# Mutating a minibinder against an acidic, helical site

The site posed a mixed chemical problem: its helices placed nonpolar side chains among many acidic ones, so a binder had to cover the former without burying unpaired charge. The target was the beta-lactamase hydrolase-like protein phosphatase-like domain-containing protein from Cyanophyceae, and the binder was a helical chain of 94 residues. All structures and binding effects here were computed, not measured.

Target sequence: MSNSKKVSENLSTGGQVTPEELQQLAQEGFKSVLNLRSPDEAGFLNDEQQQAEEAGLEYANIPLKPSQANQELTELAIEKIENLPKPILIHCAAGARAGGIALIATAVNEGLTYEQITQRASELGINLEQPHLKQFLLDKYITDQAEKA

Starting binder: SSYALLYIVLKYAPDEVFEKLSGISLQQVLRMFQNLRKESADKVEEAKAKLAKSTAPGMKRYYQELIETHKIAVRKLKRLIKLAKEYIAEEAAQ

Folding the sequences together gives this model.
């Protein structure tokens, strides 16, 4: 699996998974997979859900376009991550979208400050300028920054 | 942007807010406050609806925080709008 990252204790991210990698994830103790690719995206694997379920993994798909923020879908993805069994793999094509979404999920779940999430993004090599990540951080942290100053 | 104005409104006391906006006409400042107040009021209602549907504890806290933040913004903006109208009236009397 390309571009694999462990973003927090139970949240891992990566690029597109193969059927063999889904079996390996299950053997490693993963319980679920969240696919962030859109069905109309080049390289979307229509049979991935079946292959994940055959490996014993719970599967969900939240189609996030890489080029445009969609706060509604971002919020649904975070909701899904909180409700899916752990450990979870979150994936997209190359891993960048998955990294951003996993970081948001971590921030929401752990109550991270703006400074903590930007430091964690730096350590993990996660680009803060991704559309969904940038939009969510502005909405979430405006109060924290205003109250501290 | 609307985020920059929201930050200023949340961070500063009313007289400081007006000082930071002193390069802009009071009529334009009033319009900016009215637009932002409406935006924040809409965000309160949107977040309330999302909170009612959420089953994830972290996301519930997130929506509760958004509601509180934008309620504060609405209260501060109501005061700022009142002050802006008073200042406009004072300018017209000079």
């Amino acid at each position: 699996m390309s571009n694999s990252k462990k973003v927090s204790e139970n949240l891992s991210t990566g690029g597109q998974v193969t059927p063999e990698e889904l079996q390996q994830l299950a053997q490693e103790g993963f319980k679920s997979v969240l696919n962030l690719r859109s069905p109309d995206e080049a390289g979307f694997l229509n049979d991935e859900q079946q292959q994940a379920e055959e490996a014993g993994l719970e599967y969900a798909n939240i189609p996030l376009k890489p080029s445009q923020a969609n706060q509604e879908l971002t919020e649904l993805a975070i909701e899904k991550i909180e409700n899916l069994p752990k450990p979870i793999l979150i994936h997209c094509a190359a891993g960048a979208r998955a990294g951003g979404i996993a970081l948001i999920a971590t921030a929401v779940n752990e109550g991270l400050t703006y400074e903590q999430i930007t430091q964690r993004a730096s350590e993990l090599g996660i680009n803060l300028e991704q559309p969904h990540l940038k939009q969510f951080l502005l909405d979430k942290y405006i109060t924290d920054q205003a109250e501290k100053a | 942007s609307s985020y920059a104005l929201l930050y200023i409104v949340l961070k500063y006391a009313p007289d400081e807010v007006f000082e930071k906006l002193s390069g802009i006409s009071l009529q334009q400042v009033l319009r900016m406050f009215q637009n932002l107040r409406k935006e924040s009021a809409d965000k309160v209602e949107e977040a309330k609806a999302k909170l009612a549907k959420s089953t994830a504890p972290g996301m519930k806290r997130y929506y509760q925080e958004l509601i509180e933040t934008h309620k504060i913004a609405v209260r501060k903006l109501k005061r700022l709008i009142k002050l802006a109208k008073e200042y406009i009236a004072e300018e017209a009397a000079q």

Each trial mutated the running best, initially the starting binder, and was compared with it.

## Trial 1: K38D + K48Q + T69K

K38D + K48Q + T69K was predicted to diminish binding greatly, leaving no reliable pose. Of these binder residues, only T69 had reached the target, grazing I142. A long, charged lysine may have fitted poorly there, but it was not tested alone.

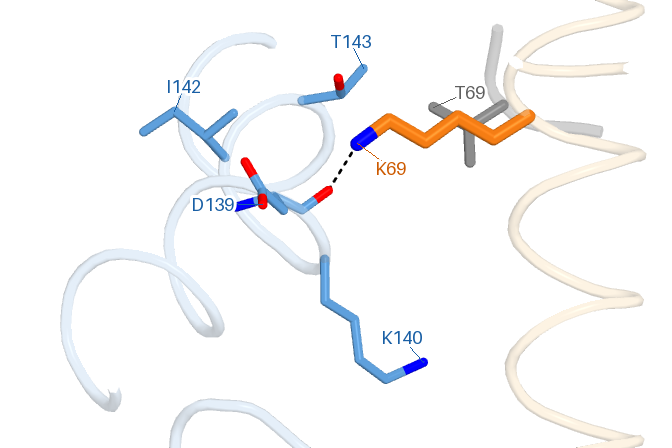
T69K, with the old side chain gray, the new one orange, and target D139, K140, I142 and T143 blue. Only one of the repeated predictions is pictured each time, with dashes for its possible hydrogen bonds; the text goes by what most predictions agree on, which may be fewer bonds.

## Trial 2: Y3S + K11D + K50L

With Y3S + K11D + K50L, the modelled interface deteriorated. Binder Y3 had hydrogen-bonded to target Q135 and D139 and rested against L138, whereas the small serine only brushed L138 and I142. Binder L50 lay against target Q71 and E72 but could not replace lysine's salt bridge to E75. The pose also shifted.

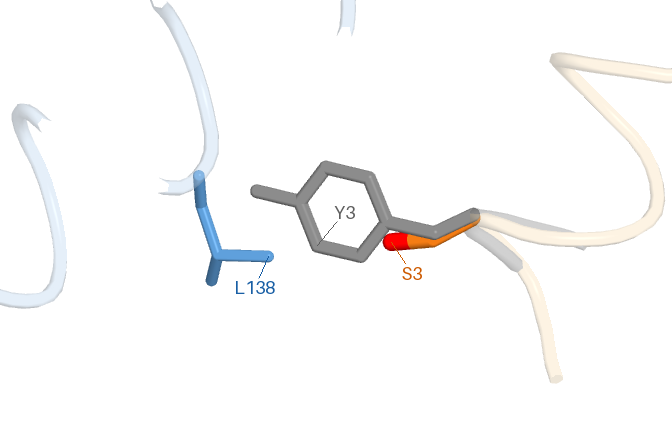
Y3S beside target L138, with the old binder overlaid on the new pose.

## Trial 3: L6I + M59E

L6I + M59E made the design far less likely to bind, by the model, and it could not be placed with confidence. Binder L6 had touched target I142, while binder M59 had nestled among target E75, I78, E79 and V108. Glutamate plausibly suited neither the nonpolar nor the acidic neighbours.

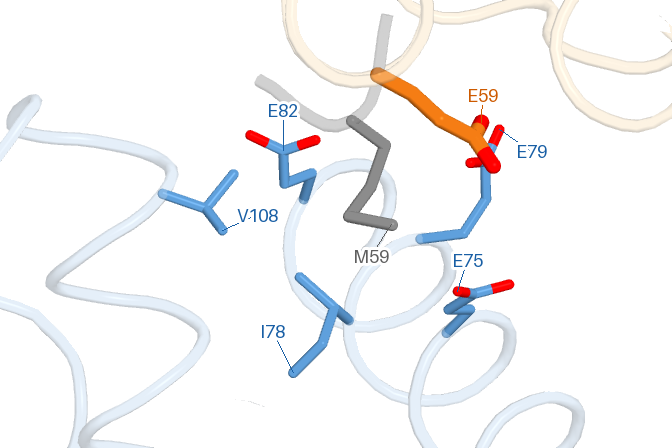
M59E overlaid on the earlier pose, among target E75, I78, E79, E82 and V108.

## Trial 4: Y3K + K11W + T55S

Y3K + K11W + T55S left predicted binding about the same and was not kept. Binder K3 replaced tyrosine's hydrogen bonds with a salt bridge to target D139, and binder W11 covered target Q145, K148 and A149. Binder S55 lost threonine's hydrogen bonds to target E79 and N83, so gains and losses may have cancelled.

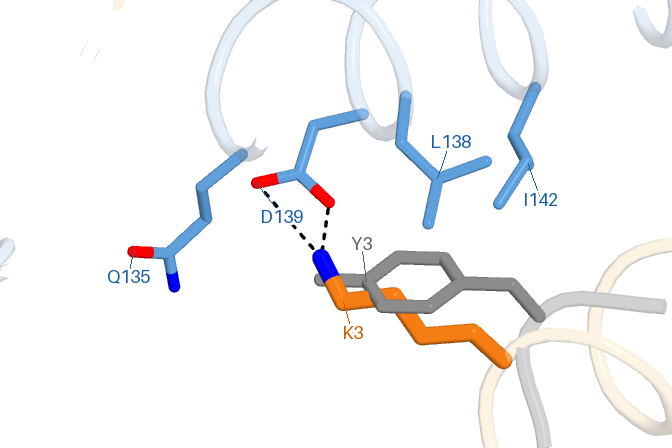
Y3K near target Q135, L138, D139 and I142.

## Trial 5: L77A + Y87R

L77A + Y87R was predicted to boost binding and became the running best. Neither position, both in binder helix 4, contacted the target steadily before or after, and binder G58 lost its backbone hydrogen bond to target E82. The contacts did not explain the gain.

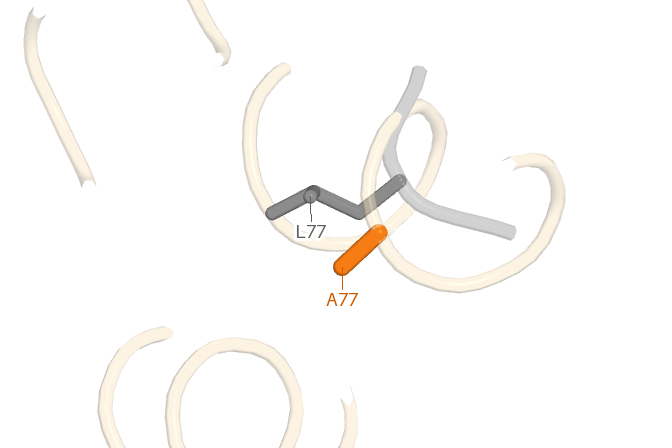
L77A, with no target residue near enough to draw.

## Trial 6: R37K + K38D + T69A

The modelled interface improved with R37K + K38D + T69A, which was carried forward. Binder positions 37 and 38 still made no steady contact. Binder A69 settled against target T143, which threonine had only grazed, and binder Y7, K11 and Y62 gained packing with target Y141, Q145 and V108, respectively. The smaller side chain may have allowed a closer fit. K38D was tolerated here, making it a less likely culprit in trial 1.

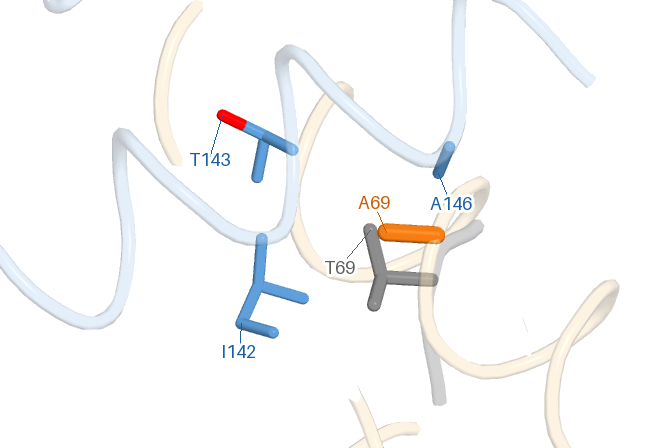
T69A beside target I142, T143 and A146.

## Trial 7: K43R + E65D

K43R + E65D was predicted to diminish binding sharply, although binder R43 gained salt bridges to target E75 and D139. The shorter binder D65 kept the bridge to target K140 but no longer lay against T143, and binder A56 lost its backbone hydrogen bond to target E79. The added charge pairs apparently did not compensate.

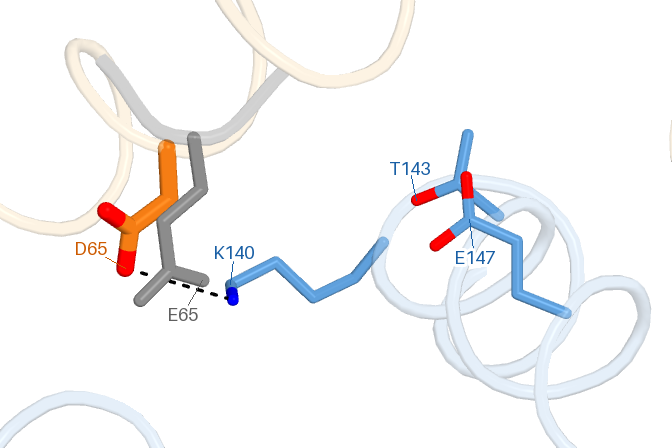
E65D near target K140, T143 and E147.

## Trial 8: L6F + R61E

By the model, L6F + R61E was much less likely to bind. Binder F6 touched target I142 as leucine had. Binder R61 had hydrogen-bonded to the backbone of target V108 and N109, while glutamate made no steady contact, probably because it cannot donate hydrogen bonds to carbonyls.

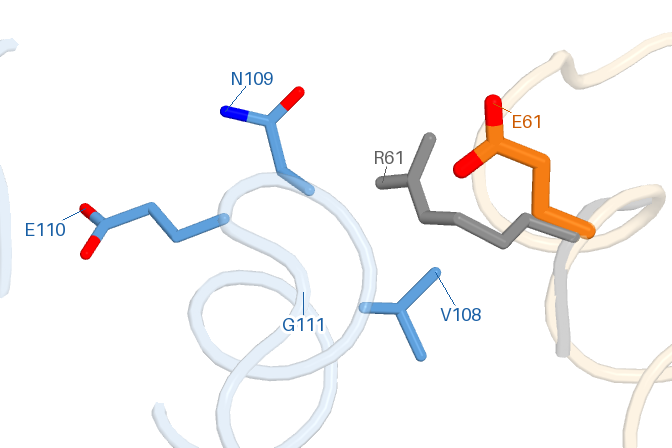
R61E beside target V108, N109, E110 and G111.

## Trial 9: K50R + P57H + Y63S

Under K50R + P57H + Y63S, the modelled interface deteriorated badly. Binder R50 preserved the salt bridge to target E75, and binder H57 merely brushed target E82. Y63S removed a ring that had covered target E75, and binder Y62 lost its hydrogen bond to target D139. Both the missing ring and the proline lost from the start of helix 4 could have mattered.

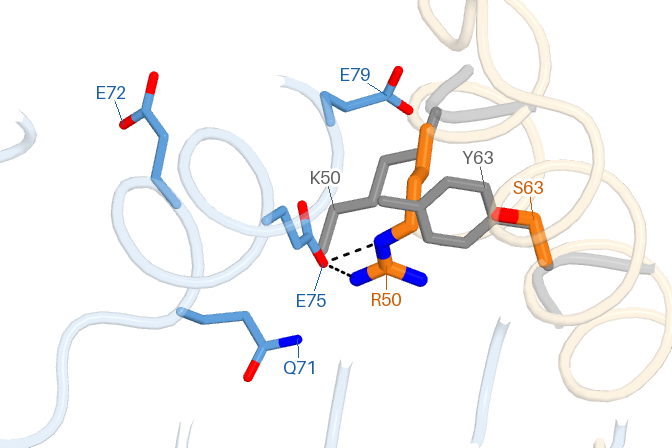
K50R and Y63S near target Q71, E72, E75 and E79.

## Trial 10: A4P + E65D + L66M

A4P + E65D + L66M was predicted to diminish binding. Binder M66 kept leucine's packing against target D139 and T143, but binder D65 lost the salt bridge to target K140. Binder P4 made no steady contact, though proline may have strained helix 1.

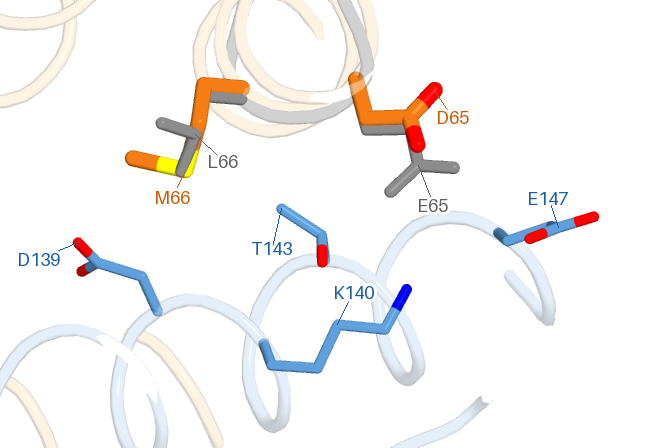
E65D and L66M beside target D139, K140, T143 and E147.

## Trial 11: Q27E + D42A

The model rated Q27E + D42A far less likely to bind. Neither position in binder helix 3 held a steady target contact in either design. Elsewhere, binder L10, K11 and S54 lost contacts with target I142, Q145 and E79, respectively, for no evident reason.

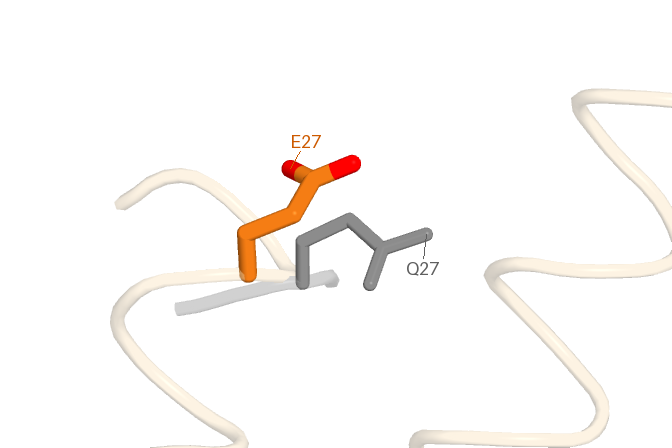
Q27E, with no target residue within drawing distance.

## Trial 12: Y3F + Y63R + E65R

Predicted binding was essentially unchanged by Y3F + Y63R + E65R, and the running best stood. Lacking a hydroxyl, binder F3 lost its hydrogen bonds but packed against target L138, Y141 and I142. Binder R63 formed salt bridges with target E75 and E79. The charge reversal at binder position 65 swapped partners, pairing with target E147 while facing a like charge in K140.

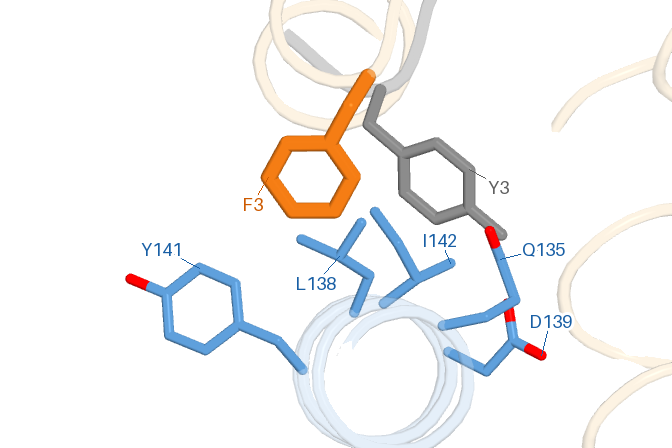
Y3F among target Q135, L138, D139, Y141 and I142.

## Trial 13: K11Y + E46A + G58A

K11Y + E46A + G58A made the modelled interface deteriorate severely. Binder Y11 added a hydrogen bond to the backbone of target I142, and binder A58 pressed against target V108 and N109; binder position 46 had no steady contact. However, binder Y3, Y7 and K50 each lost some packing, perhaps because the added bulk disturbed the fit.

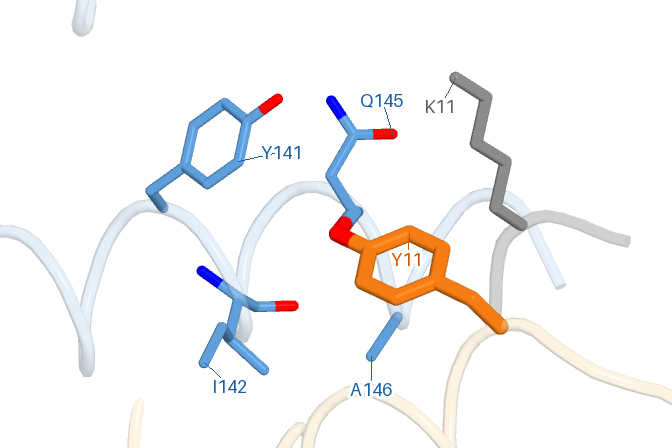
K11Y near target Y141, I142, Q145 and A146.

## Trial 14: K50I + R61A

K50I + R61A was predicted to diminish binding greatly. Binder I50 touched target Q71 instead of pairing with E75, and binder A61 lost arginine's hydrogen bonds to the target backbone. Together with trials 2 and 8, this suggested that both basic side chains were useful.

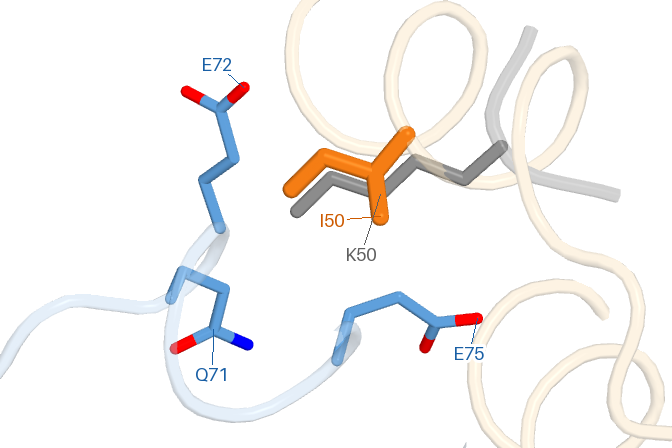
K50I beside target Q71, E72 and E75.

## Trial 15: S54E + G58N

With S54E + G58N, the design was much less likely to bind, by the model. In the binder's loop, S54 had hydrogen-bonded to target E79, where glutamate now set acid against acid. Binder N58 gained a hydrogen bond to target N109, but the pose shifted, possibly through repulsion or crowding.

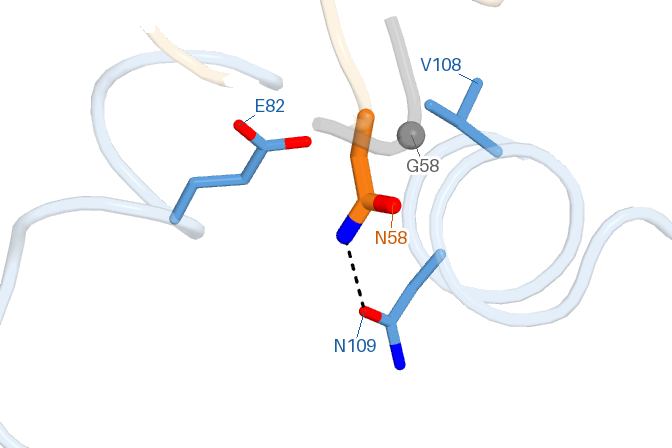
G58N near target E82, V108 and N109.

## Trial 16: Y7L + S54D

The modelled interface deteriorated with Y7L + S54D. Binder L7 packed against target Y141 and I142 but lacked tyrosine's hydrogen bond to Y141. Binder D54 lost serine's bond to target E79, consistent with an acid being unwelcome there.

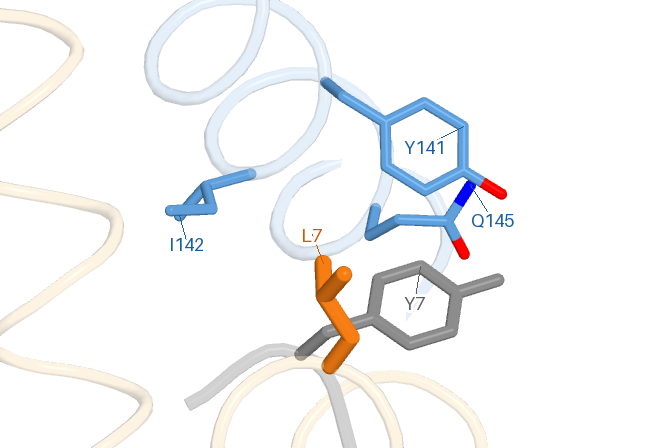
Y7L beside target Y141, I142 and Q145.

## Trial 17: Y7L + L10F + M59Q

Y7L + L10F + M59Q was predicted to diminish binding drastically, and no dependable pose emerged. Binder Y7 and L10 had lined target Y141, I142, Q145 and A146. As in trial 3, a polar residue replaced binder M59, hinting that target I78 and V108 needed a nonpolar partner, although neither trial isolated that mutation.

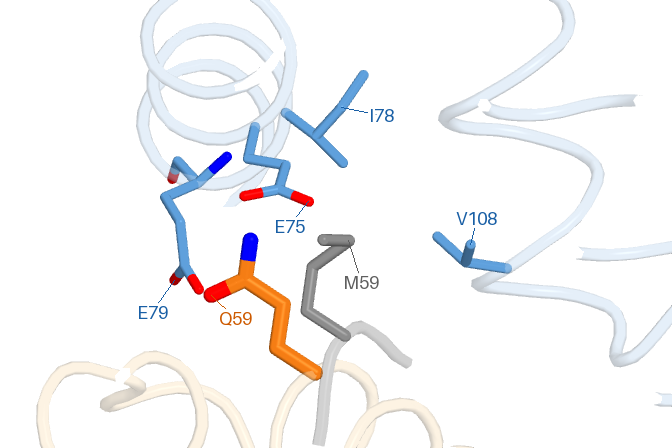
M59Q overlaid on the earlier pose, among target E75, I78, E79 and V108.

## Trial 18: S54D + E65N

By the model, S54D + E65N was far less likely to bind, with no trustworthy pose to inspect. Binder S54 had bonded to target E79, and binder E65 to target K140. An acid at the first position and a neutral amide at the second plausibly undermined both links.

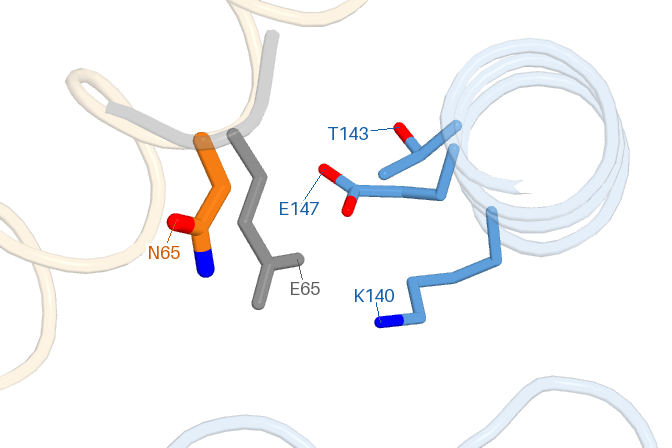
E65N near target K140, T143 and E147.

## The design carrying R37K + K38D + T69A + L77A + Y87R

The overall best combined the mutations of trials 5 and 6 and was far more likely to bind than the start, by the model. Its interface was predicted with confidence.

Final binder: SSYALLYIVLKYAPDEVFEKLSGISLQQVLRMFQNLKDESADKVEEAKAKLAKSTAPGMKRYYQELIEAHKIAVRKAKRLIKLAKERIAEEAAQ

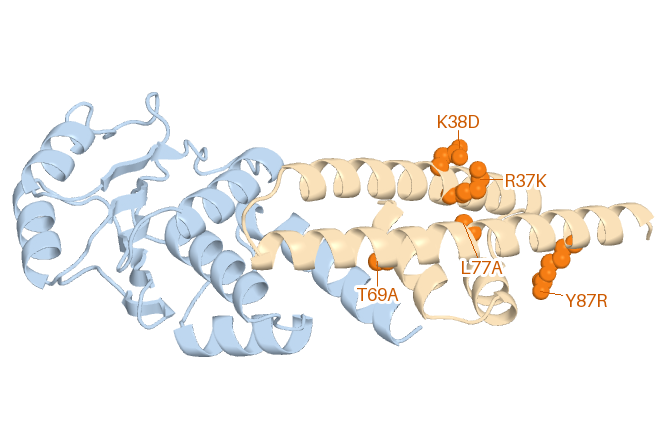
The final complex, with the target pale blue, the binder pale orange, and side chains that differ from the start as orange spheres.

## What this target wanted

Because mutations always came in groups, these preferences were inferences. Around target E75, I78 and E79, the predictions favored a binder with a positive charge at 50, a small hydrogen-bond donor at 54 and nonpolar methionine at 59, supported by backbone hydrogen bonds from loop residues 55 and 56. They also favored binder G58, an R61 able to reach the target backbone, and tyrosine or possibly arginine at binder position 63.

Along target Q135 to E147, the predictions favored large binder side chains at 3 and 7, with L6, L10, Y62 and L66 supplying further packing. They also favored a long charged residue at binder position 65 and a small one at 69. They disfavored designs that put acids at binder positions 54, 59 or 61, removed the charge at 50, shortened E65, or cut Y3 or Y63 down to serine.